Engineer: The target is an ABC transporter related protein, with this sequence: MLLVTEDICVRRGEALIGLPDLHLGTGETLALTGPSGAGKTSLLLCLAGLVAPVNGTVRLEDRHVWPGHDIDRARLRGRRIGFVFADYRLIDSLSVMDNLQMARASAHLPLDFARAHHLLERLDITALKDRRADRLSQGQAQRVALARAVMNAPALILADEPSAALDEVNAEALLSLMLDLVQDEGTALIVATHDARVKARLGSAVEVVTGARA

The starting design is a 68-residue minibinder: SEKDHKIAKKIFYEVVKEVSKNSPNAKEVLEKAKKLIKKYRSKIEDLELVIKNLKKMLEEFKKYFFSV

The two are predicted to dock like this:
């Protein structure tokens, strides 16, 4: 199994948010469902090694994300996990190309212009490579964020409501591009979503457990 | 200037490489940024512009890596 979780809960304010135990294989896709504000983001950040759980374990490729030493977790995250935020979190003052290469730099990998060009072509945004990130449309920004998430050929992509800020046409286009890309790369994908149409495009689904106990 | 922007970007990349190794505190990030500014000081024409651009890039990067 690529991703295995056991007894995961995270704290969000005074609430405990639980994740049903996951056994996700290479290249498999999964919807993490629940209403807005139910804690889906916190659970994804936990799987990415950015938020510590109250209890439980997360293993990726038989390595511990939680528990574990901070340096080992950061190294695993940088190389093996890509994250797509709903609000893109691009570095506004940098170009599209710079944003993609930042994923390489933060993982201590050599810059890779051939891969960046390939991804920009796959996402139909090659013309934007030198544009500043703050000059992009919402749809373009989210495509750049997806390219950044895939730059290091990760084993797992975690996407947090990746189309929520997009109109329906752009949302469908992004989802199709994301699914095609992870299929071609053999990348596992978890999408946090409240949209039944998005859920229907994924291989399986689990629902956030609110009011969980440690 | 364009030179100053390129220098700020170069310093940013060097800081990113350091902070991605572990979970350094804000003081360590600041100290490394200060050291790198000193290293490139003779090539910087507008120090305030370099500091402004670097702070903005680091704050945006923090949202990507440290936002919870």
């Amino acid at each position: 199994m690529l991703l295995v979780t056991e007894d995961i809960c995270v704290r969000r304010g005074e609430a405990l948010i639980g994740l049903p135990d996951l056994h996700l294989g290479t290249g498999e896709t999964l919807a993490l469902t629940g209403p807005s504000g139910a804690g889906k983001t916190s659970l994804l950040l936990c799987l990415a090694g950015l938020v510590a759980p109250v209890n439980g374990t997360v293993r990726l490729e038989d390595r511990h994300v939680w528990p574990g030493h901070d340096i080992d977790r950061a190294r695993l995250r940088g190389r093996r996990i890509g994250f797509v935020f709903a609000d893109y979190r691009l570095i506004d003052s940098l170009s599209v190309m710079d944003n993609l290469q930042m994923a390489r730099a933060s993982a201590h990998l050599p810059l890779d212009f051939a891969r960046a060009h390939h991804l920009l072509e796959r996402l139909d945004i090659t013309a934007l490579k030198d544009r500043r990130a703050d000059r992009l449309s919402q749809g373009q920004a989210q495509r750049v964020a997806l390219a950044r998430a895939v730059m290091n050929a990760p084993a797992l992509i975690l996407a947090d409501e990746p189309s929520a800020a997009l109109d329906e046409v752009n949302a469908e286009a992004l989802l199709s591009l994301m699914l095609d890309l992870v299929q071609d790369e053999g990348t596992a994908l978890i999408v946090a979503t409240h949209d039944a149409r998005v859920k229907a495009r994924l291989g399986s689904a689990v629902e956030v457990v609110t009011g969980a106990r440690a | 200037s364009e030179k100053d922007h390129k220098i700020a970007k170069k310093i940013f990349y060097e800081v990113v490489k350091e902070v991605s190794k572990n979970s350094p505190n804000a003081k360590e990030v600041l100290e490394k940024a200060k050291k790198l500014i000193k290293k490139y000081r003779s090539k910087i024409e507008d120090l305030e512009l370099v500091i402004k651009n670097l702070k903005k890039m680091l704050e945006e990067f923090k949202k990507y890596f440290f936002s919870v």

Where do they meet?

Analyst: Binder helices 1 and 3 cover a hydrophobic patch of target Ile91, Leu94 and Met102, bordered by Arg89, Asp92, Asp98, Ser106, His108 and Arg148. All structures and binding changes here are computed predictions, not experimental observations.

Engineer: What does His5→Phe do in binder helix 1?

Analyst: It is predicted to boost binding greatly, giving the best design so far. His5 only grazes target Ser93, whereas Phe5 rests against it, so a less polar ring may cover this edge better. Binder Tyr13 also gains contact with target Leu111 while losing a hydrogen bond to the Asp98 backbone, and binder Tyr64 reaches target Arg89.

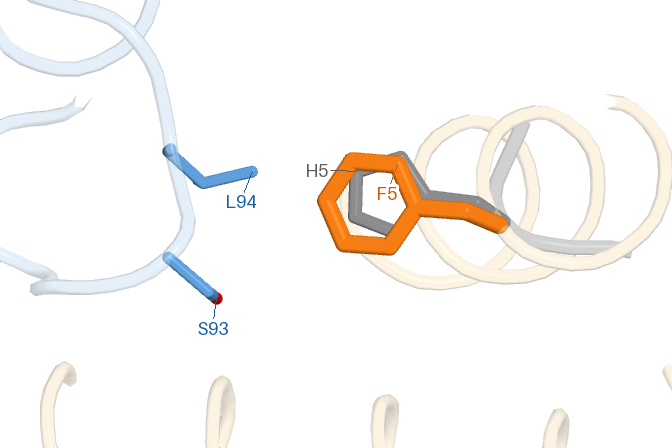
His5→Phe beside target Ser93 and Leu94, with the old side chain gray, the new one orange and target residues blue. Only one of the repeated predictions is pictured each time, with dashes for its possible hydrogen bonds; the discussion ignores those that don't recur across predictions.

Engineer: And Ser23→Gly, in the loop after that helix?

Analyst: It ranks about the same and is not kept. Serine only brushes target Ile71 and glycine has no lasting contact, so there seems little to lose.

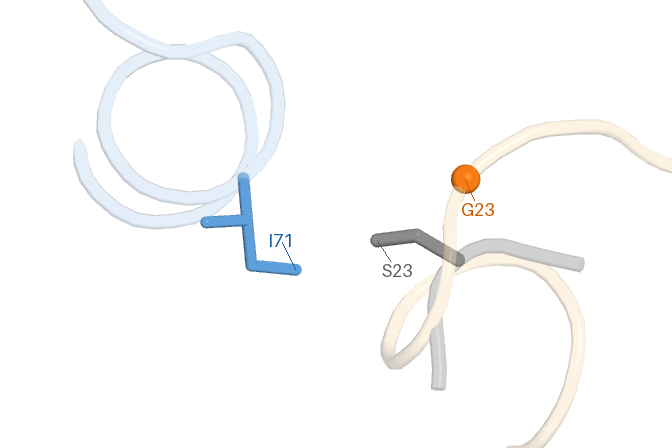
Ser23→Gly near target Ile71.

Engineer: How about Phe12→Val/Phe61→Met/Tyr64→Arg?

Analyst: The calculation strongly disfavors it. Binder Phe12 normally lies on the hydrophobic patch, Phe61 on target Met102 and Ser106, and Tyr64 on target Phe85, Arg89 and Arg148. The variant cannot be placed reliably. Lost aromatic surface and a positive charge near the arginines are plausible causes, but the swaps cannot be separated.

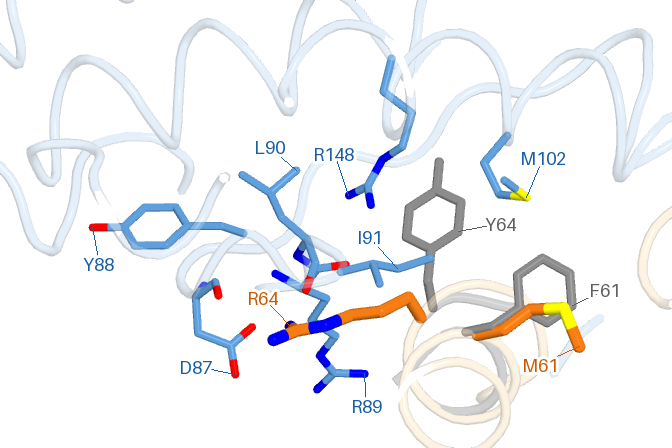
Tyr64→Arg and Phe61→Met overlaid on the earlier design's position, near target Arg89, Ile91, Met102 and Arg148.

Engineer: What happens with Glu60→Tyr/Tyr64→Gln in helix 3?

Analyst: That design ranks far worse. Binder Glu60 contacts target Ile91 and hydrogen-bonds to the Asp92 backbone, despite the neighboring like charge. Disturbing this, removing the Tyr64 ring, or both may be responsible, though the new arrangement is too uncertain to read.

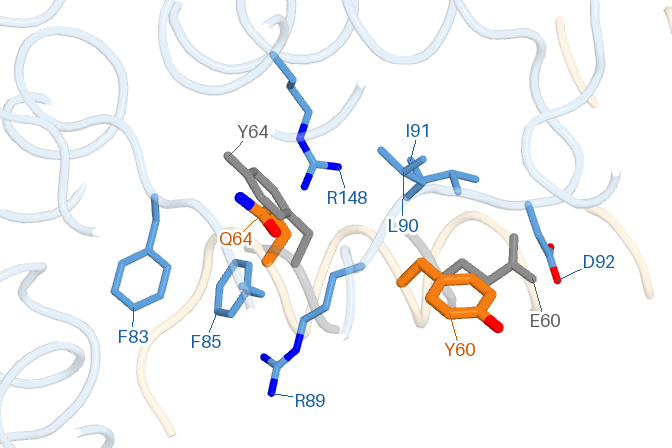
Glu60→Tyr/Tyr64→Gln with target Phe85, Arg89, Ile91, Asp92 and Arg148.

Engineer: And Phe12→Met/Tyr13→Trp in helix 1?

Analyst: It is expected to be a weaker binder. Met12 keeps target Met102 but gives up Ile91 and Leu94. Trp13 adds target Gln101 and Ala105 but lacks tyrosine's hydrogen bond to Asp98, against which binder Lys9 also stops packing. The wider reach at 13 apparently cannot offset these losses.

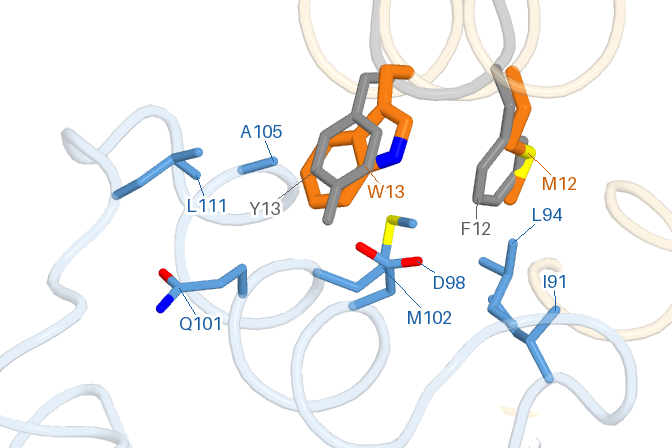
Phe12→Met/Tyr13→Trp among target Ile91, Leu94, Asp98 and Met102.

Engineer: What about Phe12→His/Glu60→Asp/Phe61→Pro?

Analyst: It is predicted to bind far worse. With no dependable placement, the reasons are inferences: histidine brings polarity to the hydrophobic patch, aspartate may fall short of the target Asp92 backbone, and proline removes an aromatic ring while probably distorting helix 3.

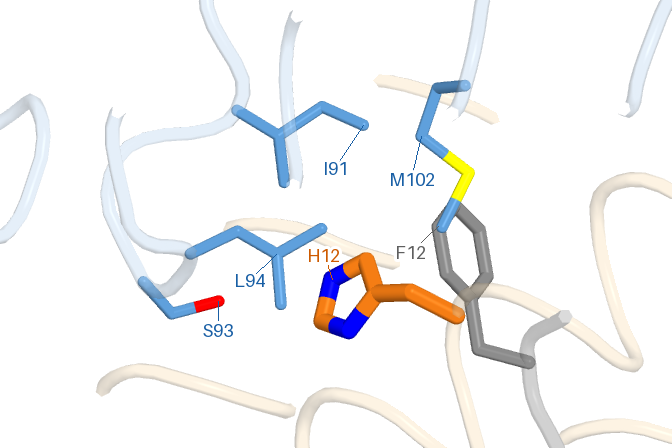
Phe12→His facing target Ile91, Ser93, Leu94 and Met102.

Engineer: How does Tyr13→Phe fare?

Analyst: The ranking is essentially unchanged, so the His5→Phe design remains the best so far. Phe13 loses the hydrogen bond to target Asp98 and contact with Leu111, but still lies against Asp98 and Met102 and adds Gln101 and Ala105. The hydroxyl looks dispensable.

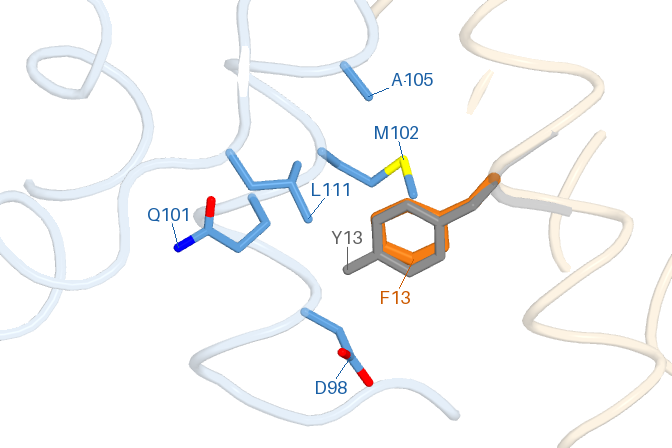
Tyr13→Phe with target Asp98, Gln101, Met102, Ala105 and Leu111.

Engineer: And Ser20→Thr/Glu60→His/Tyr64→Asp?

Analyst: This is predicted to diminish binding sharply. Binder Ser20 and Glu60 had hydrogen bonds to the target backbone at Ser106 and Asp92, and the variant finds no convincing fit. Aspartate at 64 might seem suited to the target's arginines, but any attraction evidently fails to rescue this combination.

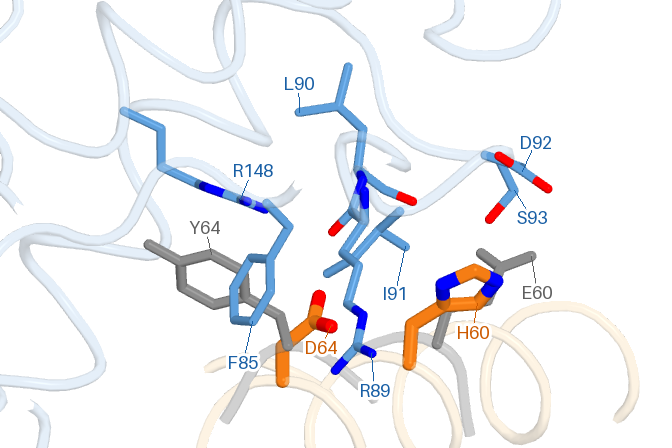
Glu60→His and Tyr64→Asp near target Phe85, Arg89, Asp92 and Arg148.

Engineer: What does Phe65→Tyr do, toward the end of helix 3?

Analyst: The calculation has no real preference, and the swap is set aside. Both rings sit against target Ser106, and tyrosine adds a hydrogen bond to it, which may merely replace one to water.

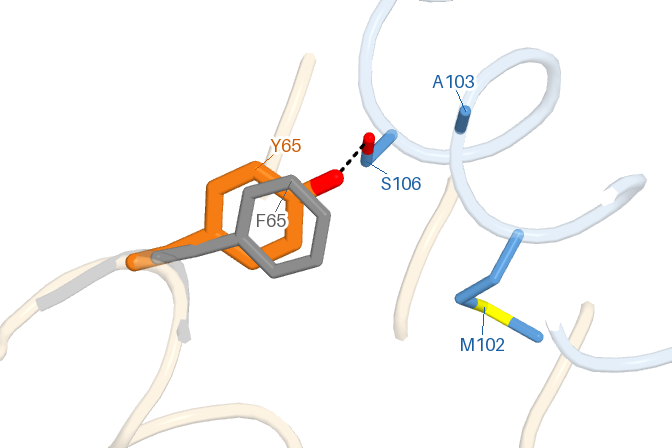
Phe65→Tyr beside target Met102, Ala103 and Ser106.

Engineer: And Lys17→Glu/Phe65→Tyr/Ser67→Gly?

Analyst: It ranks better and becomes the best design so far. In the binder's tail, Ser67 had no stable contact, while the Gly67 backbone hydrogen-bonds to target Arg89. Tyr65 stays on target Ser106, and Glu17 only skims target His108. Binder Tyr13 loses target Leu111, and Tyr64 loses target Phe85 and Arg89. Glycine's flexibility may let the tail reach Arg89, but its effect is not isolated.

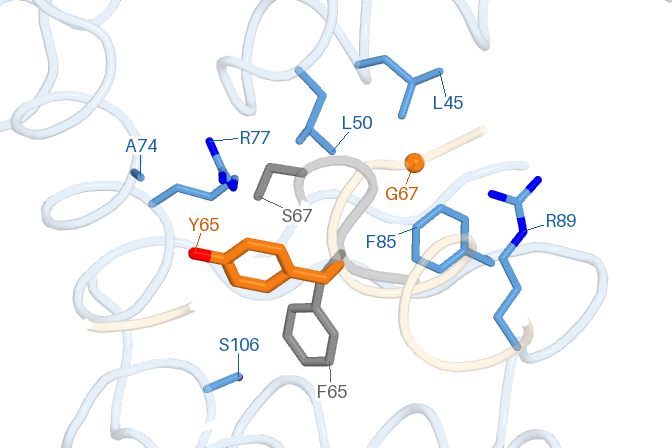
Phe65→Tyr and Ser67→Gly with target Leu50, Phe85, Arg89 and Ser106.

Engineer: From there, what about Tyr13→Phe/Ser20→Gly?

Analyst: The pair is favored by the calculation, and both swaps carry forward. Phe13 gives up hydrogen bonds to target Asp98 and nestles against Asp98, Gln101 and Met102. Ser20 was bonded to the target Ala105 backbone, whereas Gly20 lightly touches the stretch from Ala105 to His108. Target Met102 gains binder Tyr64 and loses binder Val16. Since Tyr13→Phe alone was neutral earlier, glycine may help the helix settle, though that comparison had a different background.

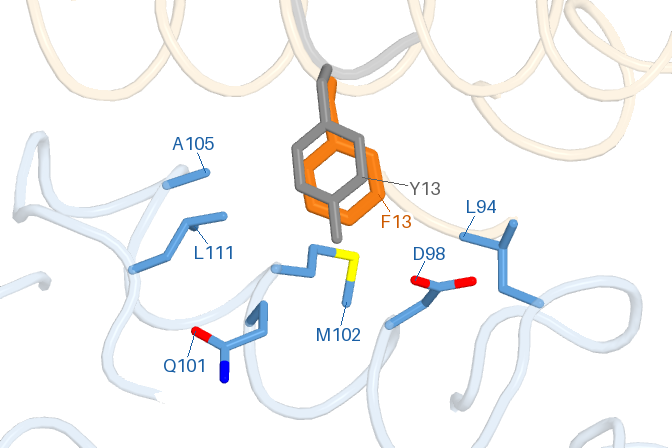
Tyr13→Phe among target Leu94, Asp98, Gln101 and Met102.

Engineer: How does Phe5→Asp/Glu17→Asp/Phe66→Gln compare?

Analyst: It ranks about level and is not adopted. Asp5 loses the contact with target Ser93, Asp17 gains a hydrogen bond to target His108, and either residue at 66 hardly reaches target Leu50. Binder Tyr64 regains target Phe85. Gains may balance losses, but the contacts do not fully explain why Phe5 can now go.

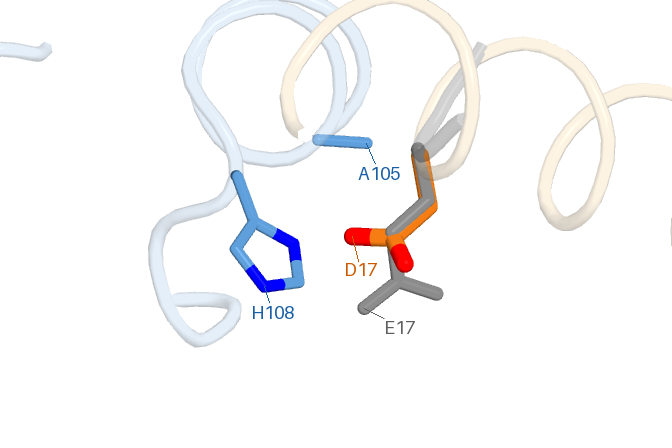
Glu17→Asp near target Ala105 and His108.

Engineer: What about Glu17→Ile?

Analyst: Predicted binding hardly moves, so Glu17 stays. Both side chains only graze target Ala105 and His108, probably leaving isoleucine little to bury.

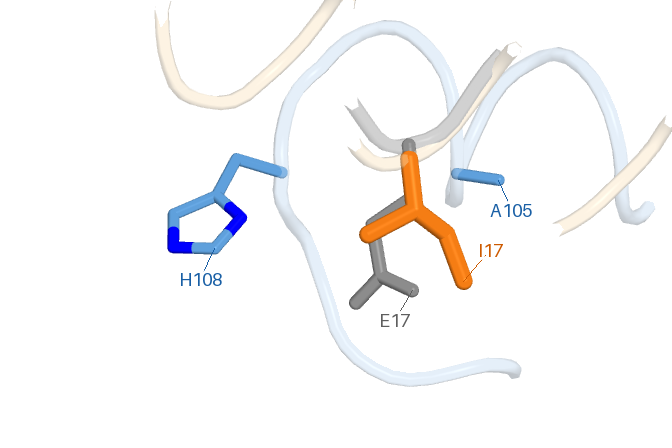
Glu17→Ile beside target Ala105 and His108.

Engineer: And Glu17→Lys, restoring the starting residue?

Analyst: That ranks about the same too, and is not kept. The same faint contacts persist with the charge reversed, suggesting that Lys17→Glu contributed little to the earlier gain.

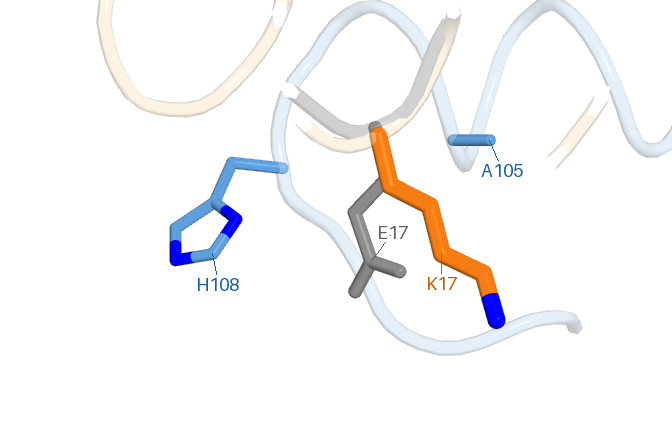
Glu17→Lys with target Ala105 and His108.

Engineer: What comes of Lys63→Phe/Tyr64→Asn in helix 3?

Analyst: A much weaker binder is expected. The backbone hydrogen bond from binder position 63 to target Arg89 disappears. Asn64 touches Arg89 and bonds to its backbone, but abandons target Met102 and Arg148, while binder Tyr65 leaves target Ser106. The new polar contact seems a poor trade, though either swap could be responsible.

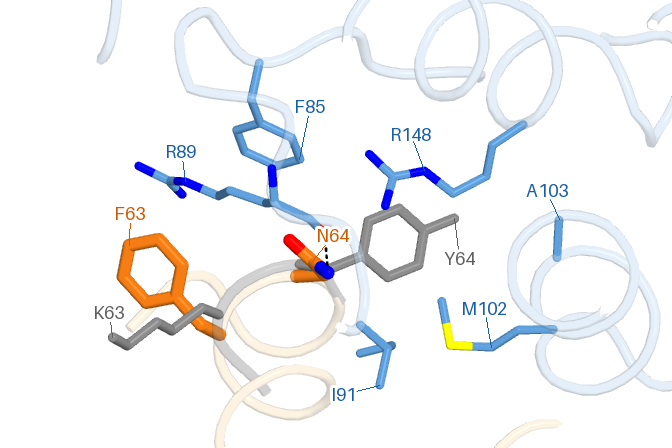
Lys63→Phe/Tyr64→Asn near target Phe85, Arg89, Met102 and Arg148.

Engineer: And Phe61→Ile?

Analyst: It ranks far worse. Phe61 spans target Met102 and Ser106, while Ile61 contacts Ile91 and Met102. Binder Phe12 loses target Ile91 and binder Lys56 loses its salt bridge to target Asp92, although Tyr64 regains target Phe85. This single swap suggests that hydrophobicity is not enough, and that the ring's flat shape and reach help seat its neighbors.

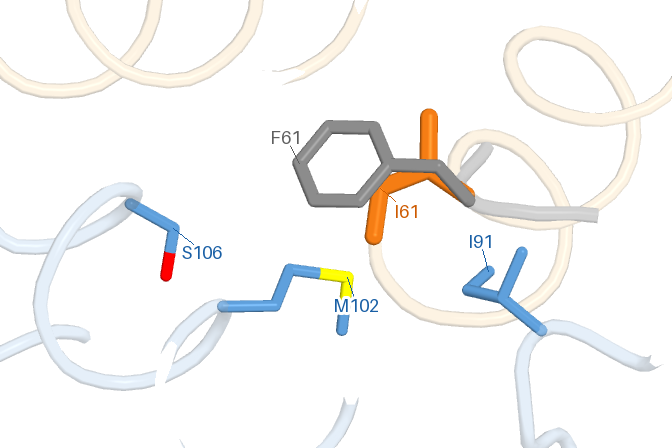
Phe61→Ile against target Ile91, Met102 and Ser106.

Engineer: Which design comes out best overall?

Analyst: The one carrying His5→Phe/Tyr13→Phe/Lys17→Glu/Ser20→Gly/Phe65→Tyr/Ser67→Gly. It is predicted to bind far better than the start, with a confidently modelled interface. Its sequence is: SEKDFKIAKKIFFEVVEEVGKNSPNAKEVLEKAKKLIKKYRSKIEDLELVIKNLKKMLEEFKKYYFGV

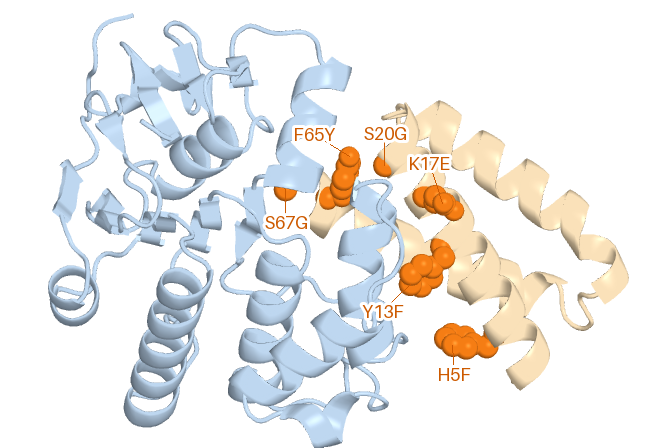
The whole final complex, with the target pale blue, the binder pale orange and side chains that differ from the start as orange spheres.

Engineer: So what does this target want from a binder?

Analyst: The predictions favor an aromatic core: binder Phe12 over target Ile91, Leu94 and Met102, Phe61 across Met102 and Ser106, and Tyr64 against Met102 and Arg148. Only Phe61 is supported by a lone swap, but every design replacing Phe12, Glu60 or Tyr64 ranks worse. Around the core, binder Lys9 and Lys56 pair with target Asp98 and Asp92, Glu60 bonds to the Asp92 backbone, and the binder backbone at 63 and 67 holds target Arg89.

At the binder's edges, the predictions prefer phenylalanine to histidine at 5 and favor combinations containing glycine at 20 and 67. Positions 13 and 65 accept phenylalanine or tyrosine, and 17 tolerates either charge or a hydrophobic side chain. They argue against making the core rings smaller or more polar, and against counting on an extra hydrogen bond to replace lost packing.